Design review: a minibinder for a Trm112p-like protein

The target is a Trm112p-like protein from the Sar group of eukaryotes, and the sequence used may cover only one domain of it.

Target sequence: MRLLTHNLLMCNRKQCTGGFPLRIVLDTDIDKDAQSVEESEFRPEFIQHLLPKLDWEALYKTAQELNLSPGVPPSYSEEDKKDENFLRAVHDVVMDVHILEGKLVCPNCNREYPVSKGIPNMLLTNDEV

The site takes in the target's N-terminal stretch from M1 to N12, the nearby F20, and the segment from S40 to D55, which includes a helix bearing F46, H49, L50 and K53. M95 and a loop from I119 to L123 complete it. All structures and binding outcomes here come from computer prediction, and none has been measured in an experiment.

Starting binder, 63 residues: PPFFSRNRKAQRILQPALSKLDALFFFLAEEGGEEAEKILEELTEEEQEAFLEFFEEFLDFLQ

This is the structural model for those sequences.
Amino acid sequence: MRLLTHNLLMCNRKQCTGGFPLRIVLDTDIDKDAQSVEESEFRPEFIQHLLPKLDWEALYKTAQELNLSPGVPPSYSEEDKKDENFLRAVHDVVMDVHILEGKLVCPNCNREYPVSKGIPNMLLTNDEV
Amino acid sequence: PPFFSRNRKAQRILQPALSKLDALFFFLAEEGGEEAEKILEELTEEEQEAFLEFFEEFLDFLQ
């Protein structure tokens, strides 16, 4: 799961309110890579169009929790949107950082959503729907 | 606000396609329009509608 995808997800339970952002808990099993960096081509125009779709506060908080802070400031300006160094830093976090093994935990209701092989399972059971 | 905070139905619809959504954004960013179109065609009509509600402008990167 790219951090871009994480920024899009919220708690899927119908009665849950404020279930965003989901807290990332990495699997610390030594036989698994829980987080990876997979470098991809930087396209500044794509990142510029992506910026208004991101929940920036959630991305900043998540980046801090993952020790990715230098790339994601708490806010950005119109000048930053034209700065290729800023756009590259955003790209490196949202496109290239992957969560492979662990869980996403709702901050409101504590529902846990597993992440396995880079795929979050947001499906509810029949008795949860 | 996040895309799914305003449309929980969309998140439930897109759950089976989450790995495809990651690949879709990758190919859109990398100018892989043919690969991105293949992924869009593999989505159900309901999944496509849920994706396009907020990401229609990214289809311009298919060209």

The binder's N-terminal loop and first helix lie along the target's L8 to N12. Its second helix runs past the target's R2, L4 and F46, and its fourth faces the target's F46 to K53. Each variant is made from, and compared with, the baseline, meaning the best design up to that point. Mutations always refer to the binder.

1. With L28->A, binding is expected to decrease relative to the baseline. L28, in the binder's second helix, rests against the target's F46 and makes a backbone hydrogen bond to the target's R43. The variant cannot be placed reliably on the target. Alanine keeps the backbone groups but gives up most of the side chain, so lost nonpolar contact with F46 is a plausible cause. The mutation is dropped.

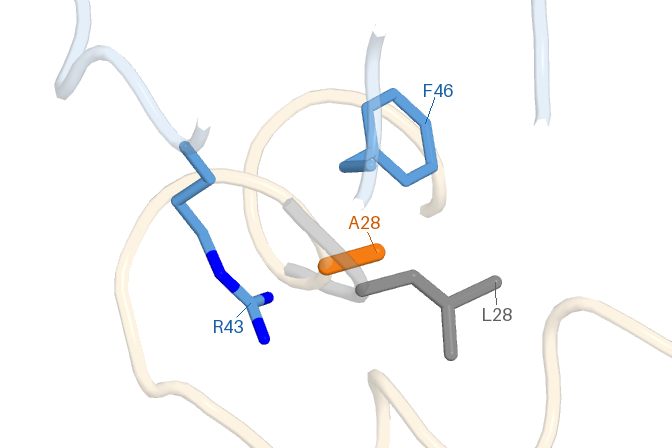
L28->A beside the target's R43 and F46, with the old side chain in gray, the new one in orange and target residues in blue. Here and below, any dashes link polar atoms that lie close in one sampled model; only those that persist from model to model count as bonds in the text.

2. The S5->R + F61->P pair reduces predicted affinity. S5, in the binder's N-terminal loop, only grazes the target's M10, while F61 in the fourth helix lies against the target's R43, E45, F46 and H49. No dependable bound structure emerges. Proline removes a broad aromatic surface and tends to disrupt helices, but this variant cannot separate its effect from the arginine's. Neither is kept.

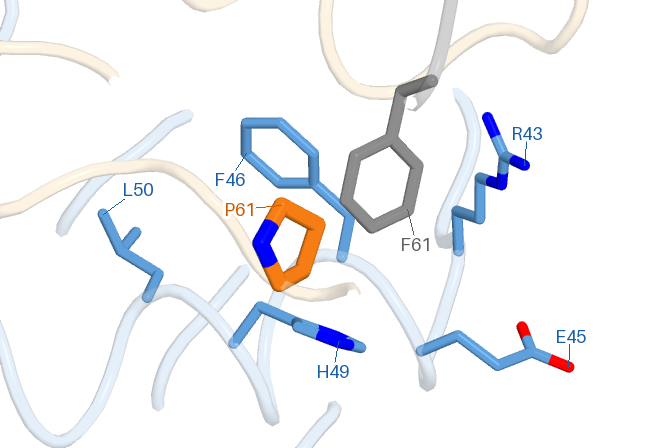
F61->P, with the variant laid onto the earlier design's pose, near the target's R43, E45, F46, H49 and L50.

3. For S5->R alone, modelled binding worsens. A small side chain at the edge of the target's M10 becomes a long, charged one, and the binder's position is again uncertain. The serine's faint contact does not explain the loss. Since arginine is enough to cause a setback, the previous variant says little about proline. The starting design remains the baseline.

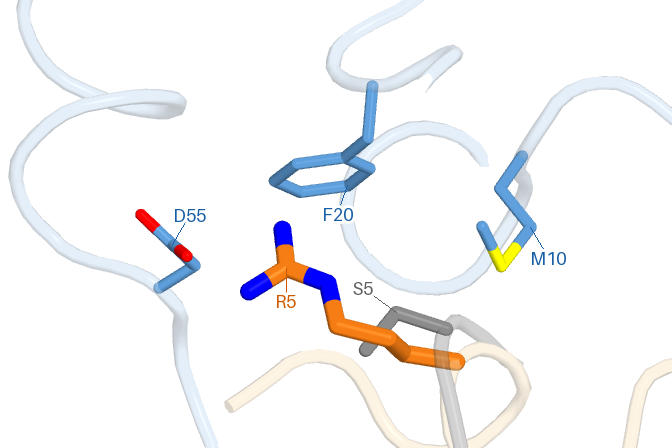
S5->R with the target's M10, F20 and D55.

4. With S5->R + A29->G, binding is expected to fall below the baseline. A29, in the second helix, sets its methyl group against the target's F46, and glycine removes that group. This variant also lacks a trustworthy pose. Glycine does not make up for the arginine here, its own effect is unresolved, and the pair is set aside.

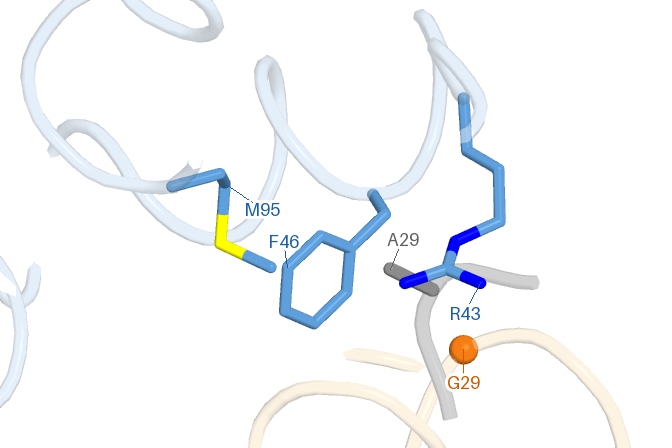
A29->G with the target's R43, F46 and M95.

5. The R12->M + F26->T pair is about neutral for predicted affinity. R12 in the first helix touches the target's N12, whereas methionine finds no consistent partner. F26 in the second helix lies against the target's R2 and S40, and threonine trades this for a hydrogen bond to R2. The binder's Q11 gains a hydrogen bond to the target's N12, while its R8, E30 and E31 lose some contacts. Gains and losses may roughly cancel, and the baseline is unchanged.

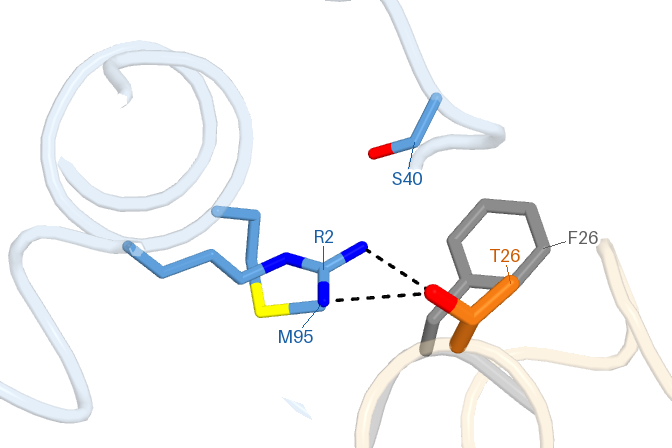
F26->T with the target's R2, S40 and M95.

6. For E57->L, computed binding worsens. E57, in the fourth helix, lies alongside the target's K53 and forms a salt bridge with it. Leucine could offer nonpolar contact to the lysine's carbon chain but cannot pair with its charge, and the variant has no well-defined placement. This suggests that the charge pairing matters, and glutamate stays.

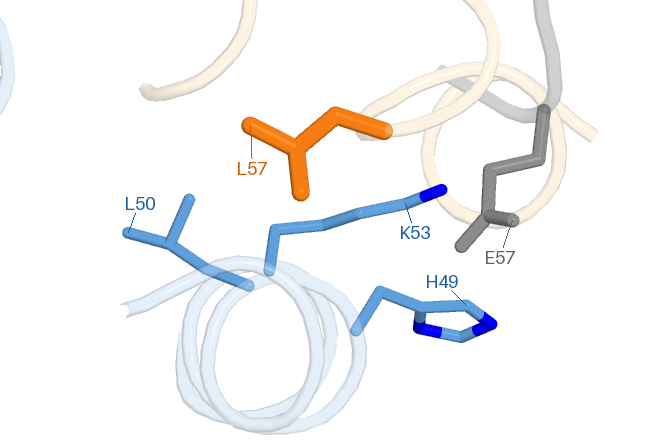
E57->L, with the variant laid onto the earlier design's pose, near the target's H49, L50 and K53.

7. With F4->Y + F58->M, binding is expected to decrease. F4, in the N-terminal loop, sits against the target's L8, L9 and M10. F58, in the fourth helix, nestles among the target's F46, H49, L50 and K53. The resulting complex is too uncertain to read. A hydroxyl added in nonpolar surroundings could be costly, as could a flexible chain replacing a ring, but the two are not distinguished. Both are dropped.

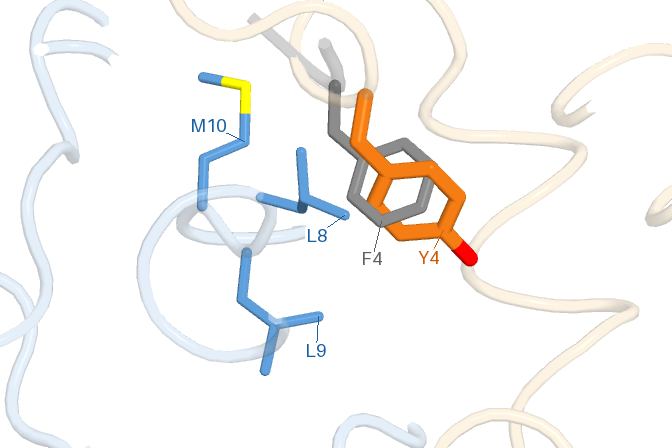
F4->Y with the target's L8, L9 and M10.

8. The S5->R + A29->G + E31->G combination enhances predicted affinity. R5 now reaches the target's F20 and forms a salt bridge with the target's D55. G29 only skims the target's E41, R43, F46 and M95. G31, in the loop after the second helix, gives up the glutamate's salt bridge to the target's R43, and the binder's S19 loses touch with the target's I119. Only E31->G separates this from variant 4, so it makes the difference in this background, although it is untested alone. The lost contacts do not explain the gain; a more flexible end to the helix might let the binder settle better. All three mutations enter the baseline.

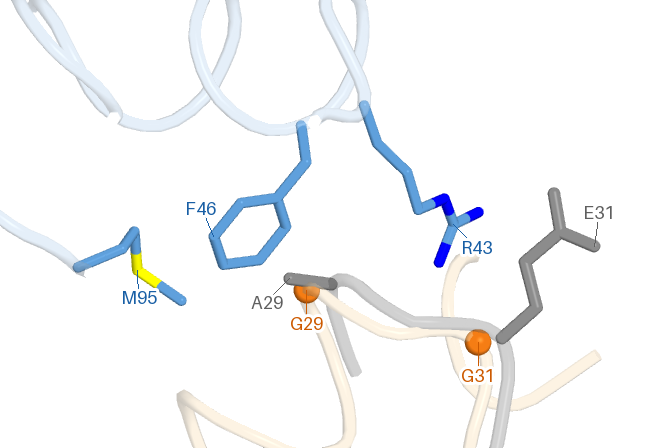
A29->G + E31->G with the target's R43, F46 and M95.

9. For F58->E, modelled binding worsens. Glutamate still touches the target's F46 and K53 but loses the ring's contacts with H49 and L50. It forms a salt bridge with K53 while the binder's E57 loses its own, so the lysine merely changes partners. The likely cost is nonpolar coverage given up for no additional charge pairing. F58 is retained.

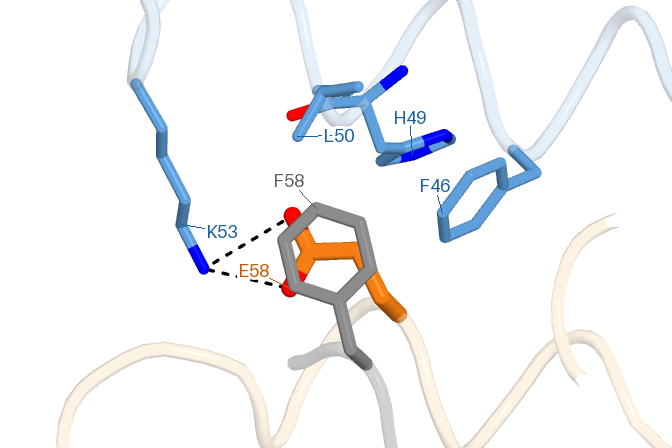
F58->E with the target's F46, H49, L50 and K53.

10. With D22->R, binding is expected to drop sharply. D22, in the second helix, forms a salt bridge and backbone-mediated hydrogen bonds with the target's R2, and also hydrogen bonds to the target's T5. The variant yields no credible pose. Arginine puts a bulky positive group where a short acid complements R2, so repulsion and crowding probably both contribute. Aspartate stays.

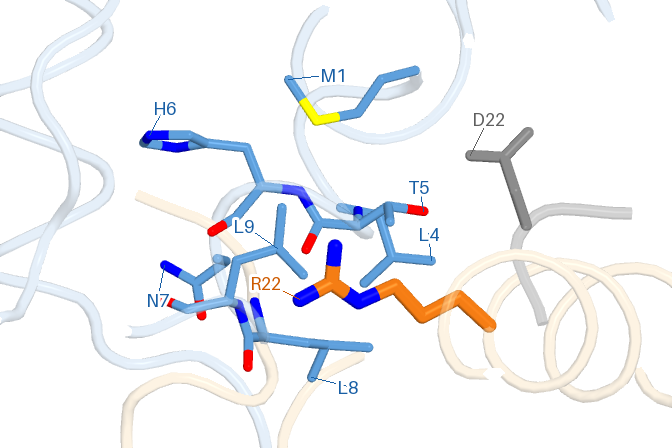
D22->R, with the variant laid onto the earlier design's pose, near the target's M1 and L4 through L9.

11. The L18->A + L59->V pair greatly enhances predicted affinity. L18, in the second helix, touches the target's L9 and M122, and alanine keeps only L9. Position 59, in the fourth helix, has no persistent target contact as either residue. The binder's D22 now rests against the target's T5, while losing the hydrogen bond from its own backbone to R2. These small shifts hardly account for so large a gain. Less bulk at 18 may allow closer seating, or valine may adjust the binder's internal packing, but neither mutation is isolated. Both are carried forward.

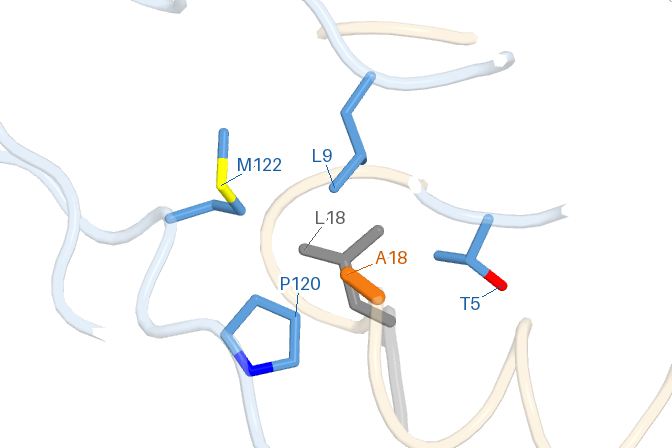
L18->A with the target's T5, L9, P120 and M122.

12. For F4->W, computed binding improves. Phenylalanine in the baseline touches the target's L8 and M10, whereas tryptophan touches L8 and K53. The larger ring seems suited to spanning the gap between the target's N-terminal stretch and its K53 helix. The gain comes even though the binder's L28 loses its backbone hydrogen bond to the target's R43. W4 joins the baseline.

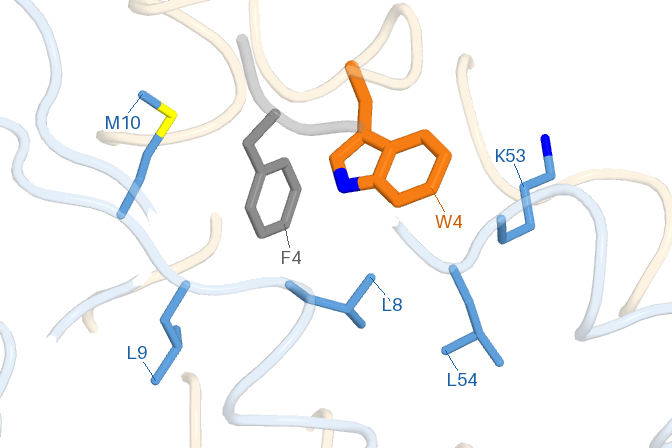
F4->W with the target's L8, L9, M10, K53 and L54.

13. With R12->K + F26->W, binding is expected to decrease. R12 lies against the target's N12 and hydrogen bonds to its backbone, while lysine hardly reaches it. W26 keeps contact with the target's R2 and adds S40. The binder's L28 gains contact with the target's F46, and its F55 loses the target's K53. The weaker hold on N12 could matter, but variant 5 gives up that contact at position 12 without a net penalty, so the cause is unclear. Neither mutation is kept.

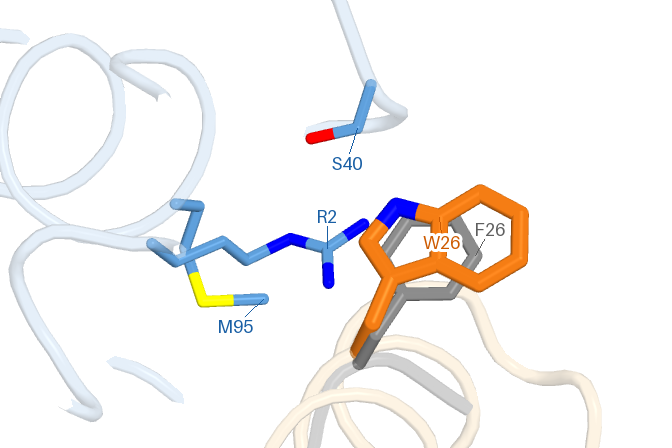
F26->W with the target's R2, S40 and M95.

14. The R8->T mutation reduces predicted affinity. R8, in the first helix, extends to the target's loop and hydrogen bonds to the backbone of R13 and C16. Threonine makes no lasting contact, presumably because it is too short. The binder's L28 picks up the target's F46, evidently without compensating, and R8 stays.

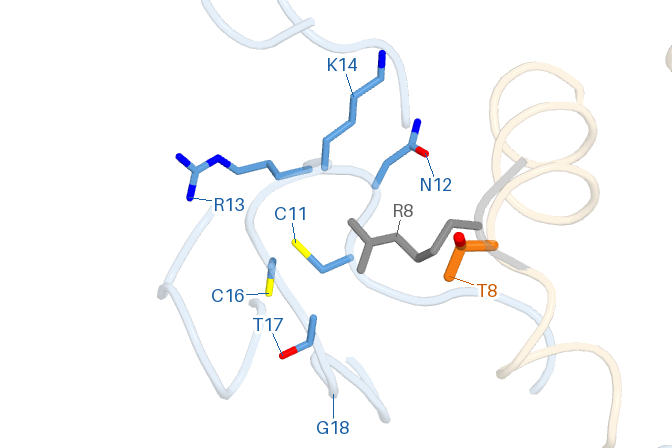
R8->T beside the target's loop from C11 to G18, including R13 and C16.

15. For R8->D + G29->F, modelled binding worsens greatly. Aspartate loses the arginine's hydrogen bonds and cannot donate to backbone carbonyls. F29 makes new contacts with the target's L4, F46 and M95, yet the binder's R12 lets go of the target's N12 and its Q15 loses the target's M122. The ring may displace the binder, or the reversed charge may unsettle the first helix. Their shares are unknown, and both are discarded.

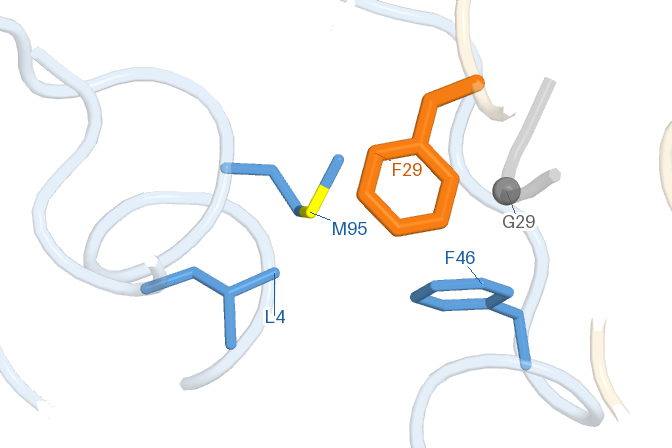
G29->F with the target's L4, F46 and M95.

16. With R8->Q + G29->S, binding is expected to decline. Glutamine can donate hydrogen bonds but finds no stable partner, while serine touches the target's F46. The binder's P2, Q15 and F26 gain contacts, and its R12 and F55 lose some. Threonine, aspartate and glutamine all leave the target's loop unengaged from position 8, suggesting a need for arginine's reach and charge. Serine's effect is not isolated, and the baseline stands.

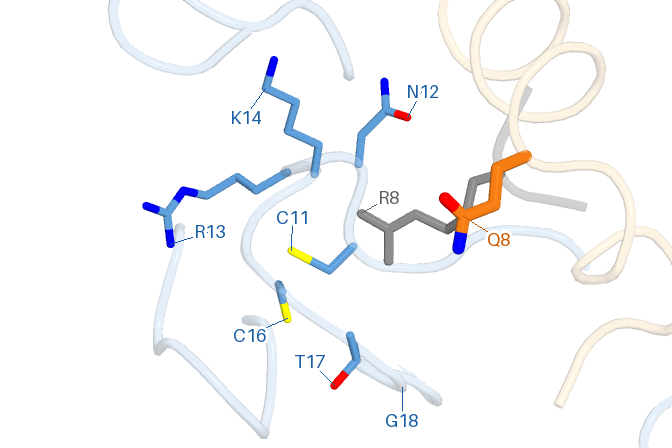
R8->Q beside the target's loop from C11 to G18, including R13 and C16.

17. The R5->S reversion enhances predicted affinity. In the baseline, R5 touches the target's F20 and hydrogen bonds to N7 and to the backbone of K53. Serine gives these up and rests against the target's M10, while the binder's P2 gains contact with the target's L8, M10 and F20. The binder's R12 and P16 lose contact with the target's N12 and L123, respectively. A small residue apparently lets the loop lie closer to this nonpolar patch. That fits variant 3 and suggests that variant 8 gains despite its arginine. Serine is kept.

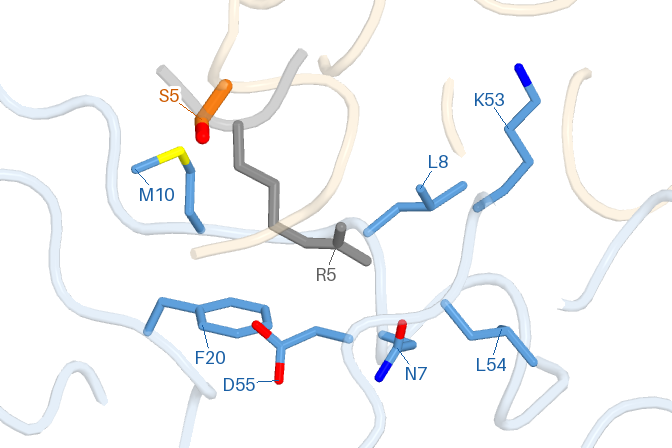
R5->S with the target's N7, L8, M10, F20, K53, L54 and D55.

Variant 17 is the best design overall, with a confidently modelled interface and far better predicted binding than the start. It carries F4->W + L18->A + A29->G + E31->G + L59->V.

Final binder: PPFWSRNRKAQRILQPAASKLDALFFFLGEGGGEEAEKILEELTEEEQEAFLEFFEEFVDFLQ

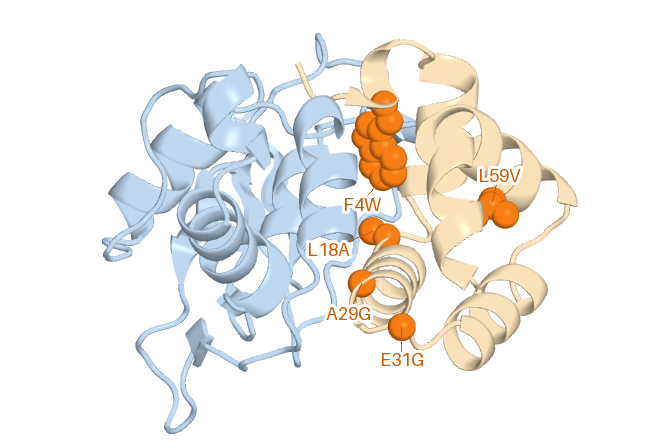
The final complex, with the target in pale blue, the binder in pale orange and the side chains that differ from the start as orange spheres.

The predictions favor a binder that covers two largely nonpolar areas. At the target's L8, L9, M10 and F20, they favor tryptophan at binder position 4 and a small serine at 5, with P2 lying close by. Around the target's F46, they favor leucine at 28 and phenylalanine at 58. The binder's F25, F55 and F61 also line the final interface, though none is tested alone.

Three charged binder positions appear to support this packing: aspartate at 22 for the target's R2 and T5, glutamate at 57 for its K53, and arginine at 8 for the loop around its N12. In the final model, that arginine touches M10 and hydrogen bonds to N12. Alanine at 18 with valine at 59, and glycines at 29 and 31, are favored as combinations.

The predictions argue most strongly against a positive charge at 22, and against aspartate at 8 combined with a bulky ring at 29. They also disfavor shortening the side chains at 8 or 28, removing the acid at 57, placing one at 58, and using arginine at 5. Extra contacts are an unreliable guide on this target, since several predicted gains come with smaller side chains that touch less of it.